Client: The target is a DUF4219 domain-containing protein from Penicillium, possibly just one domain of it. Its sequence is: METASILSATKGEKLKDETQWRTWFSRVRTYAKQKDVWELCDPDAVTAEVAAASPESERLTIRPEPRTKPRVPAYPEEGDAEEKRTWRDRMDLFKIEHSNWQIETKGLNDVNDFISTYIDPVHYLEVSPLETPYERLVYLKSRFGETVAYREEIRMKWRYFST

The starting design is a nanobody, numbered sequentially along the chain: EVQLVESGGGLVQPGGSLRLSCAASDYPVIFLELGWYRQAPGKGREFVAAIFLNDSTDYADSVKGRFTISRDNSKNTVYLQMNSLRAEDTAVYYCAAATVRNLVFPYWGQGTQVTVSS

Predicted structure:
Amino acid sequence: METASILSATKGEKLKDETQWRTWFSRVRTYAKQKDVWELCDPDAVTAEVAAASPESERLTIRPEPRTKPRVPAYPEEGDAEEKRTWRDRMDLFKIEHSNWQIETKGLNDVNDFISTYIDPVHYLEVSPLETPYERLVYLKSRFGETVAYREEIRMKWRYFST
Amino acid sequence: EVQLVESGGGLVQPGGSLRLSCAASDYPVIFLELGWYRQAPGKGREFVAAIFLNDSTDYADSVKGRFTISRDNSKNTVYLQMNSLRAEDTAVYYCAAATVRNLVFPYWGQGTQVTVSS
């Protein structure tokens, strides 16, 4: 068993410019998959709102919605036995949802920390206001990851963007 | 949510210059891709210029060499410097921006009038 496959995400050169992009991005993707959050981070995915506004003929990867922090069910102090039994059922569900939210949130925070660790410090101030790995990777891909073909696709979009 | 306000339009003689501003609020301009479009009376809206997240630029053929798009992060504003203006540049000029979260649906300003007449 080679621990390098798990730990290789902690090694490598920092992202300074486009020459490191492919290796750097591959490592970020691997790390995010290990945390089971890659689908939330993938810069090539679109949000559900954007997908709903786009033609279905486009081949779109849809970013799932991140989990939100669940609320603790209020205990029905003056409820009858059925209301208190319903509260216990809601508490059992809450515990599952809270655990899933914690795991996802931790994974996303770990990816954000990984990104910050492995970019050149000159980029820290640009990246820090972007709160999610998704936003950070969209920005960084647009800055450093563009190929000639991708850049031309973006230019054509803007040239033919209709009102 | 991004709010865009254009300014700097006006009346100018042929050969003159104007600088349009697109000020962004509630979102840093460094994280926007931003373009200028124009619409002359009785015509459709046409592309003028764009600046991308990597600071590369693109221009319509009709304005290359005369117009320059630029970004000033300290003022949270994108400029369109328009030189050697011609009568056919007369239009309402709009800025549009796309965020890192929504690169498919740009936000639009309300427009600023540019009139080039002798």
């Amino acid at each position: 068993m080679e621990t390098a496959s798990i730990l290789s995400a902690t090694k490598g050169e920092k992202l300074k410019d486009e020459t490191q992009w492919r290796t750097w991005f591959s490592r970020v993707r691997t790390y995010a998959k290990q945390k089971d959050v890659w689908e939330l981070c993938d810069p090539d995915a679109v949000t559900a709102e954007v997908a709903a506004a786009s033609p279905e003929s486009e081949r779109l990867t849809i970013r799932p919605e991140p989990r939100t922090k669940p609320r603790v069910p209020a205990y029905p102090e003056e409820g009858d036995a059925e209301e208190k039994r319903t509260w216990r059922d809601r508490m059992d569900l809450f515990k599952i949802e809270h655990s899933n939210w914690q795991i996802e949130t931790k994974g996303l925070n770990d990816v954000n920390d990984f990104i910050s660790t492995y970019i050149d410090p000159v980029h820290y101030l640009e990246v820090s206001p972007l709160e999610t790995p998704y936003e950070r990777l969209v920005y960084l891909k647009s800055r450093f990851g563009e190929t000639v073909a991708y850049r031309e696709e973006i230019r054509m979009k803007w040239r033919y963007f209709s009102t | 949510e991004v709010q865009l306000v254009e300014s700097g339009g006006g009346l100018v003689q042929p050969g003159g210059s104007l600088r349009l501003s697109c000020a962004a609020s509630d979102y840093p301009v460094i994280f926007l891709e931003l373009g200028w479009y124009r619409q002359a009376p009785g015509k459709g809206r046409e592309f003028v210029a764009a600046i991308f997240l990597n600071d590369s630029t693109d221009y319509a053929d009709s304005v290359k060499g005369r117009f320059t798009i630029s970004r000033d992060n300290s003022k949270n504003t994108v400029y369109l410097q328009m030189n050697s203006l011609r009568a056919e540049d007369t239009a309402v000029y709009y800025c549009a921006a796309a965020t890192v979260r929504n690169l498919v649906f740009p936000y639009w300003g309300q427009g600023t009038q540019v009139t080039v007449s002798s």

How does it sit?

Consultant: It lies across a mostly helical surface. The target's Trp158 is surrounded by the binder's Glu33, Tyr37, Phe47, Phe52 and Ala98. CDR1 reaches the target's Leu130 and Tyr139, CDR2 pairs Asp58 with the target's Arg159, and CDR3 spreads over the target's Val50, Ala53, Val138 and Phe161. Every structure and every effect on binding here comes from computation, not experiment.

Client: What does the substitution F31Y do in CDR1?

Consultant: Predicted affinity rises, making this mutant the reference. Phe31 lies against the target's Glu126, Pro129, Leu130 and Tyr139. Tyr31 keeps all but Pro129 and adds a hydrogen bond to the Glu126 backbone, while the binder's Arg101 trades an unfavorable approach to the target's Arg63 for a salt bridge with Glu135. Either polar gain could contribute.

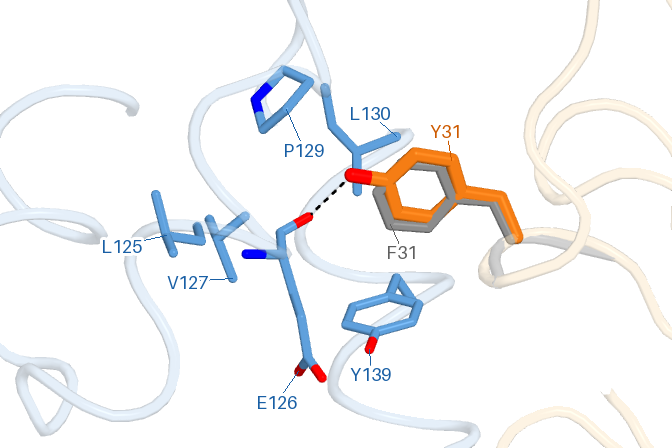
F31Y beside the target's Glu126, Pro129, Leu130 and Tyr139, with the old side chain gray, the new one orange and target residues blue. Only one of the repeated predictions is pictured each time, with dashes for its possible hydrogen bonds; the text follows the consensus of the predictions, so the two can differ.

Client: And F52Y, in CDR2?

Consultant: Predicted affinity rises again, and the reference now carries both tyrosines. Phe52 touches the target's Arg151, Ile154, Arg155 and Trp158, whereas Tyr52 keeps only Ile154 and Trp158, and some CDR3 contacts disappear. The contacts don't explain the gain, though a hydroxyl may suit this partly polar neighborhood.

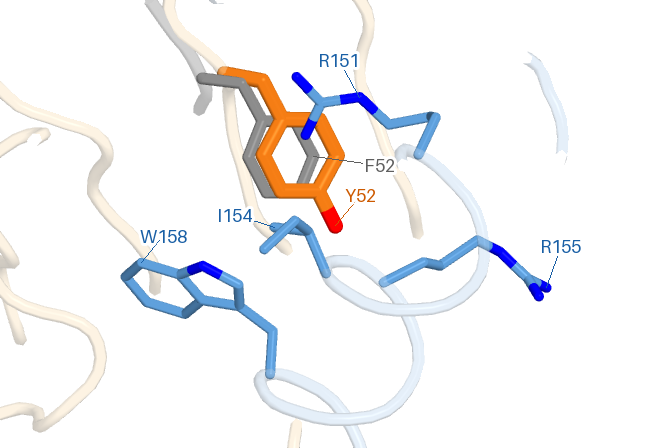
F52Y with the target's Arg151, Ile154, Arg155 and Trp158.

Client: What about Y31L, back in CDR1?

Consultant: Predicted affinity is about the same, so Tyr31 stays. Leucine gives up the target's Glu126, hydrogen bond included, but keeps Leu130 and Tyr139 and reaches Glu135 and Val138. The binder's Leu53 backbone and Asp55 also gain polar links to the target's Arg143. These gains may offset the loss, so that hydrogen bond appears replaceable.

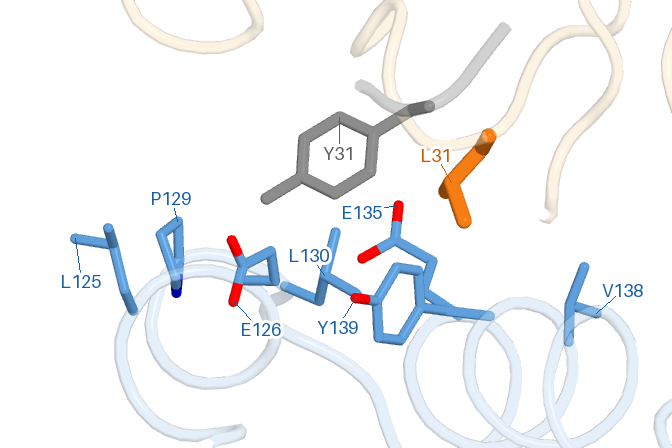
Y31L among the target's Glu126, Leu130, Glu135, Val138 and Tyr139.

Client: How does A97I fare, at the base of CDR3?

Consultant: It lowers predicted affinity and is dropped. Isoleucine only grazes the target's Trp158, just as alanine does. Among other shifts, the binder's Glu33 leaves that tryptophan and Arg101 nears the target's Lys141, another positive charge. The branched bulk may disturb its neighbors without adding useful contact.

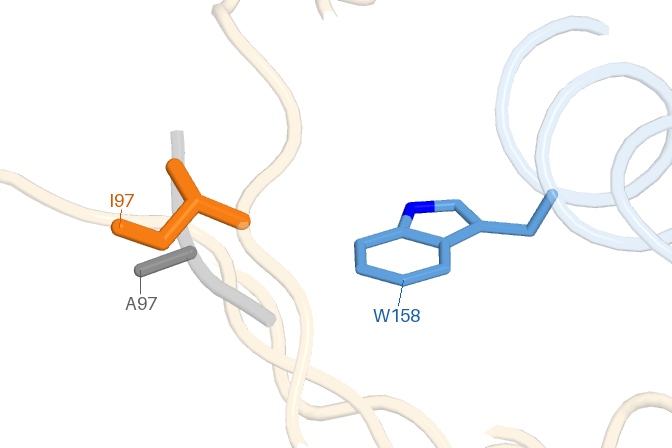
A97I near the target's Trp158.

Client: What happens with S56A in CDR2?

Consultant: Predicted affinity falls, so the reference keeps serine. Ser56 brushes the target's Arg151, while alanine has no lasting contact. That is little to lose, and the hydroxyl may instead matter for the loop's shape or hydration.

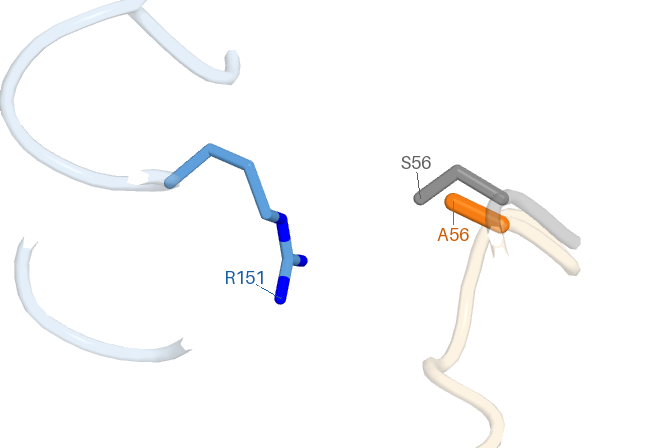
S56A near the target's Arg151.

Client: And N54P, in the same loop?

Consultant: This mutant falls below the reference in predicted affinity. Both residues rest against the target's Arg143, so the contacts offer no clear cause. Proline restricts the backbone and removes a polar amide, either of which could be costly here.

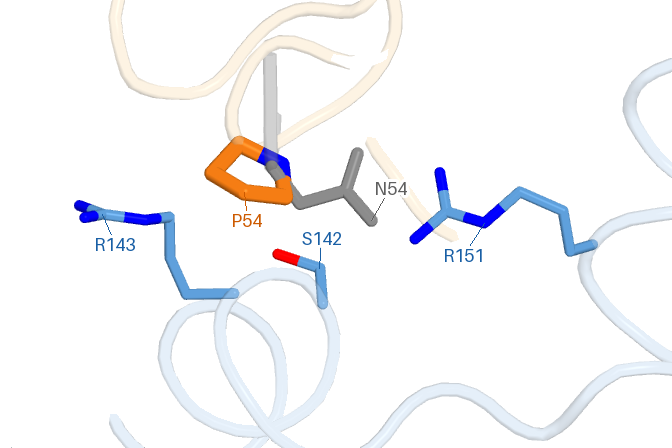
N54P with the target's Ser142, Arg143 and Arg151.

Client: What does Y59K do, at the end of CDR2?

Consultant: Predicted affinity holds about level, and Tyr59 remains. Both residues hydrogen-bond to the target's Arg159 through their own backbone, which probably explains why the side chain makes so little difference.

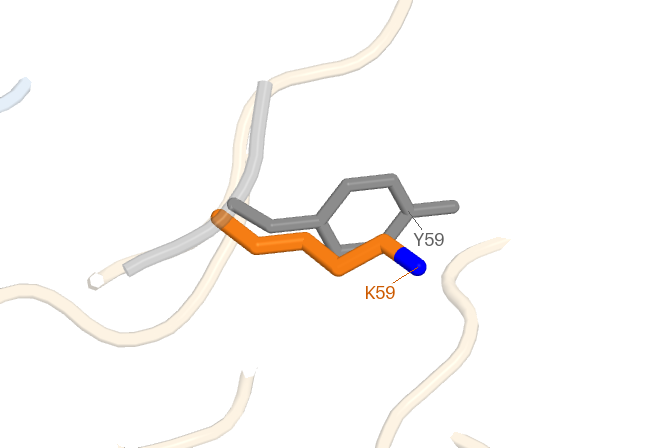
Y59K, with no target residue close enough to be drawn.

Client: How about A98L in CDR3?

Consultant: Predicted affinity rises, and Leu98 joins the reference. Alanine makes only light contact with the target's Trp158, but leucine settles against both Trp158 and Phe161, plausibly filling hydrophobic space beside the rings. The binder's Val100 also regains the target's Glu135 and Tyr139. The gain comes despite Arg101 moving close to the target's Arg63 again.

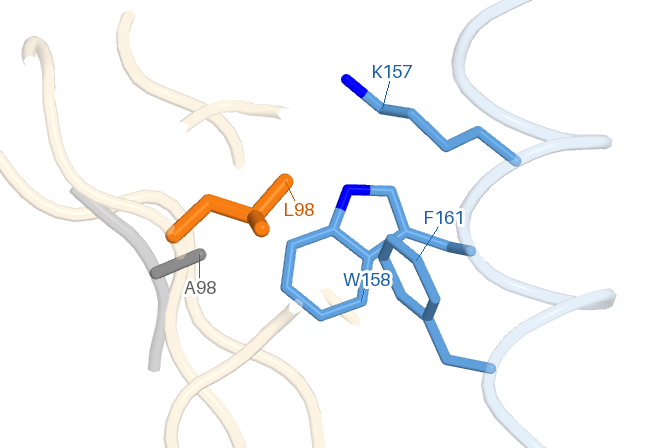
A98L with the target's Lys157, Trp158 and Phe161.

Client: And V104I, further along CDR3?

Consultant: Predicted affinity falls, so valine stays. Isoleucine meets the same target residues, Val46 and Val50, while the binder's Tyr37 loses the target's Ser162. The extra carbon finds no new partner and may nudge the binder out of place.

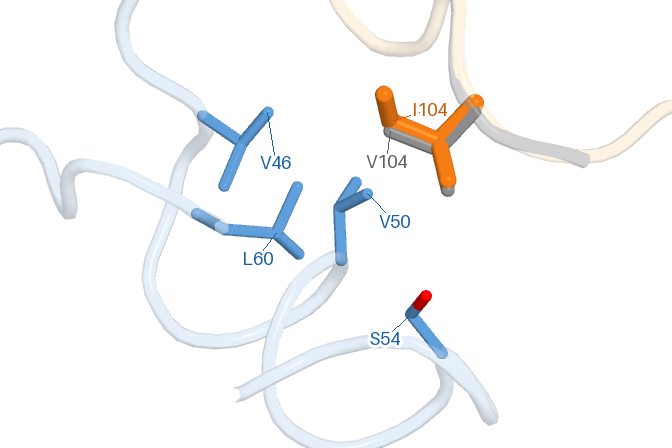
V104I with the target's Val46, Val50, Ser54 and Leu60.

Client: What comes of Y52M in CDR2?

Consultant: The mutant has lower predicted affinity and is set aside. Methionine touches the target's Ile154 and Trp158, as tyrosine does. Elsewhere, the binder's Leu98 gains the target's Lys157 and Tyr37 loses Ser162. These contacts don't settle the cause, but a flexible chain with no hydrogen-bond donor may suit the spot less well.

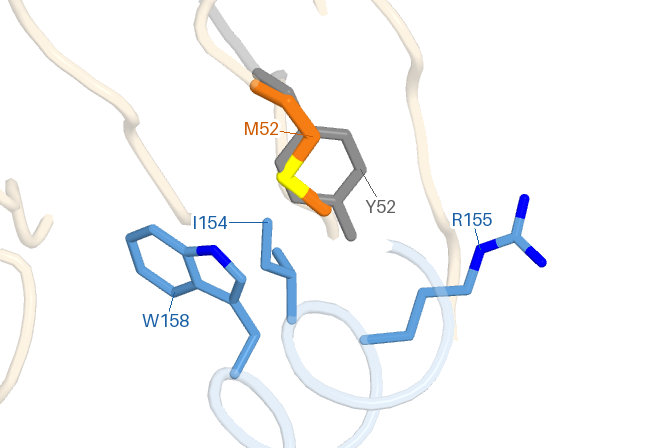
Y52M beside the target's Ile154, Arg155 and Trp158.

Client: And F105M in CDR3?

Consultant: Predicted affinity falls, leaving Phe105 in place. Its ring covers the target's Val50 and Ala53, whereas methionine only skims Ala53 and Ser54. A new hydrogen bond from the binder's Arg45 to the target's Phe161 backbone apparently cannot make up for that lost hydrophobic cover.

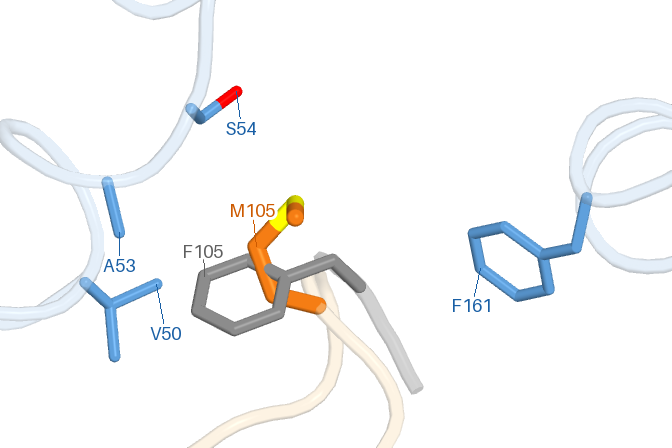
F105M with the target's Val50, Ala53, Ser54 and Phe161.

Client: What about Y59L in CDR2?

Consultant: There is no appreciable change in predicted affinity, and the reference stands. Tyrosine and leucine both make only glancing contact with the target's Arg159. Together with the lysine mutant, this suggests the side chain contributes little.

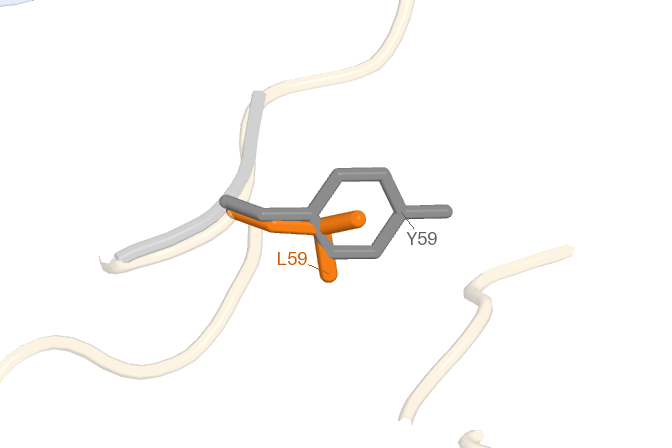
Y59L, with no target residue near enough to appear.

Client: How does Y52N compare?

Consultant: Predicted affinity is roughly unchanged, so Tyr52 is retained. Asparagine replaces the ring's packing against the target's Ile154 and Trp158 with a hydrogen bond to Trp158, alongside small gains and losses elsewhere. A ring is therefore not essential in these predictions. Tyrosine and asparagine share a hydrogen-bond donor that phenylalanine and methionine lack, so polarity may be what helps, although Tyr52 shows no such bond to the target.

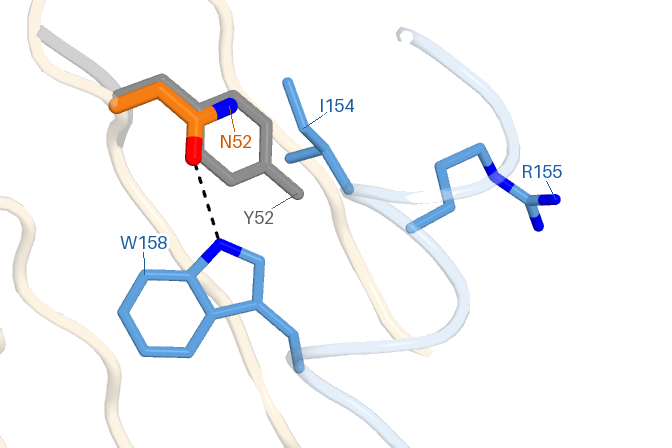
Y52N beside the target's Ile154, Arg155 and Trp158.

Client: And L98Y in CDR3?

Consultant: Predicted affinity falls sharply, and Leu98 stays. Leucine contacts the target's Trp158 and Phe161, while tyrosine keeps Trp158 but exchanges Phe161 for Lys157. The binder's Tyr37 also loses the target's Ser162, and moving Arg101 away from the target's Arg63 brings no rescue. The space probably suits leucine but is too tight for a rigid, polar-tipped ring.

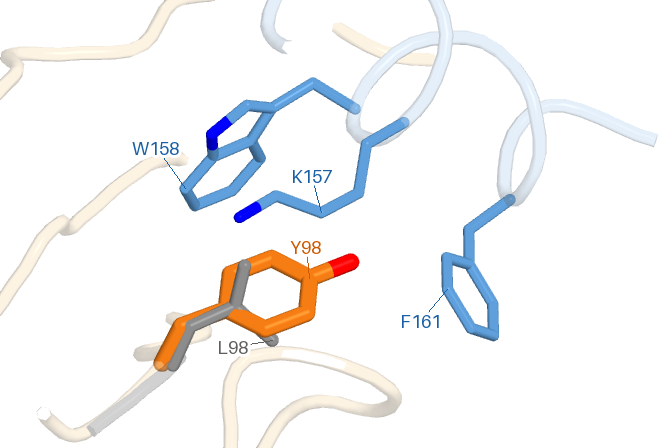
L98Y with the target's Lys157, Trp158 and Phe161.

Client: What does D58E do in CDR2?

Consultant: It reduces predicted affinity and is not carried forward. Asp58 forms salt bridges with the target's Arg155 and Arg159. Glutamate still touches Arg155 but bridges only to Arg159. The binder's Glu33 gains a salt bridge to the target's Lys157, while Leu103 loses its backbone hydrogen bond there. With the charge unchanged, the shorter side chain seems better placed to serve both arginines.

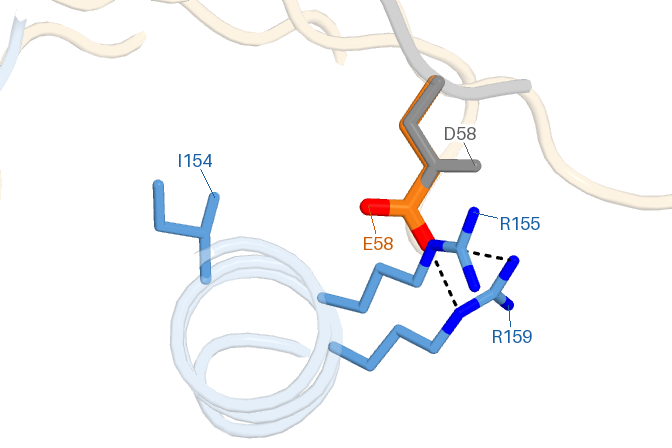
D58E with the target's Ile154, Arg155 and Arg159.

Client: Which design is best overall?

Consultant: The one combining F31Y, F52Y and A98L. Its predicted affinity is far above the starting design's, though the modelled interface carries only moderate confidence. Its sequence is: EVQLVESGGGLVQPGGSLRLSCAASDYPVIYLELGWYRQAPGKGREFVAAIYLNDSTDYADSVKGRFTISRDNSKNTVYLQMNSLRAEDTAVYYCAALTVRNLVFPYWGQGTQVTVSS

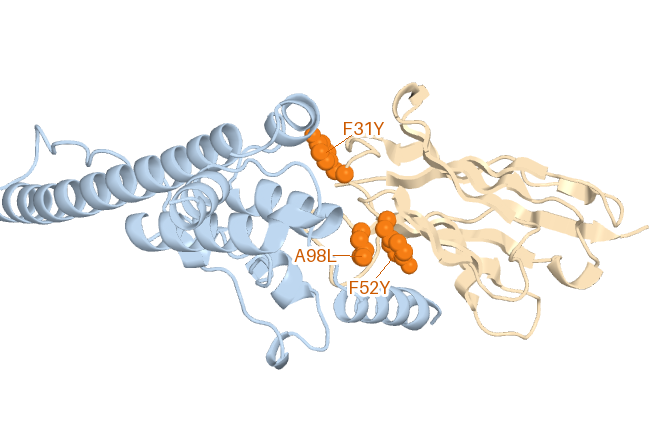
The whole final complex, with the target pale blue, the binder pale orange and the side chains that differ from the start shown as orange spheres.

Client: So what does this target want from a binder?

Consultant: The predictions favor a close hydrophobic fit around the target's Trp158 and Phe161. Leucine at binder position 98 does this better than alanine or tyrosine, with Tyr37, Phe47 and Pro106 also lining the patch. Position 52 favors tyrosine or asparagine, both with polar tips. Position 58 favors a short acid, aspartate, facing the target's Arg155 and Arg159.

Near the target's Leu130 and Tyr139, binder position 31 takes tyrosine or leucine about equally well. Over the target's Val46, Val50 and Ala53, the preference is for the binder's compact Val104 and broad Phe105. Position 59 tolerates quite different side chains.

The predictions argue against isoleucine at binder positions 97 and 104, methionine at 52 and 105, proline at 54, alanine at 56, glutamate at 58 and, most strongly, tyrosine at 98. Extra bulk is favored only where there appears to be room to fill.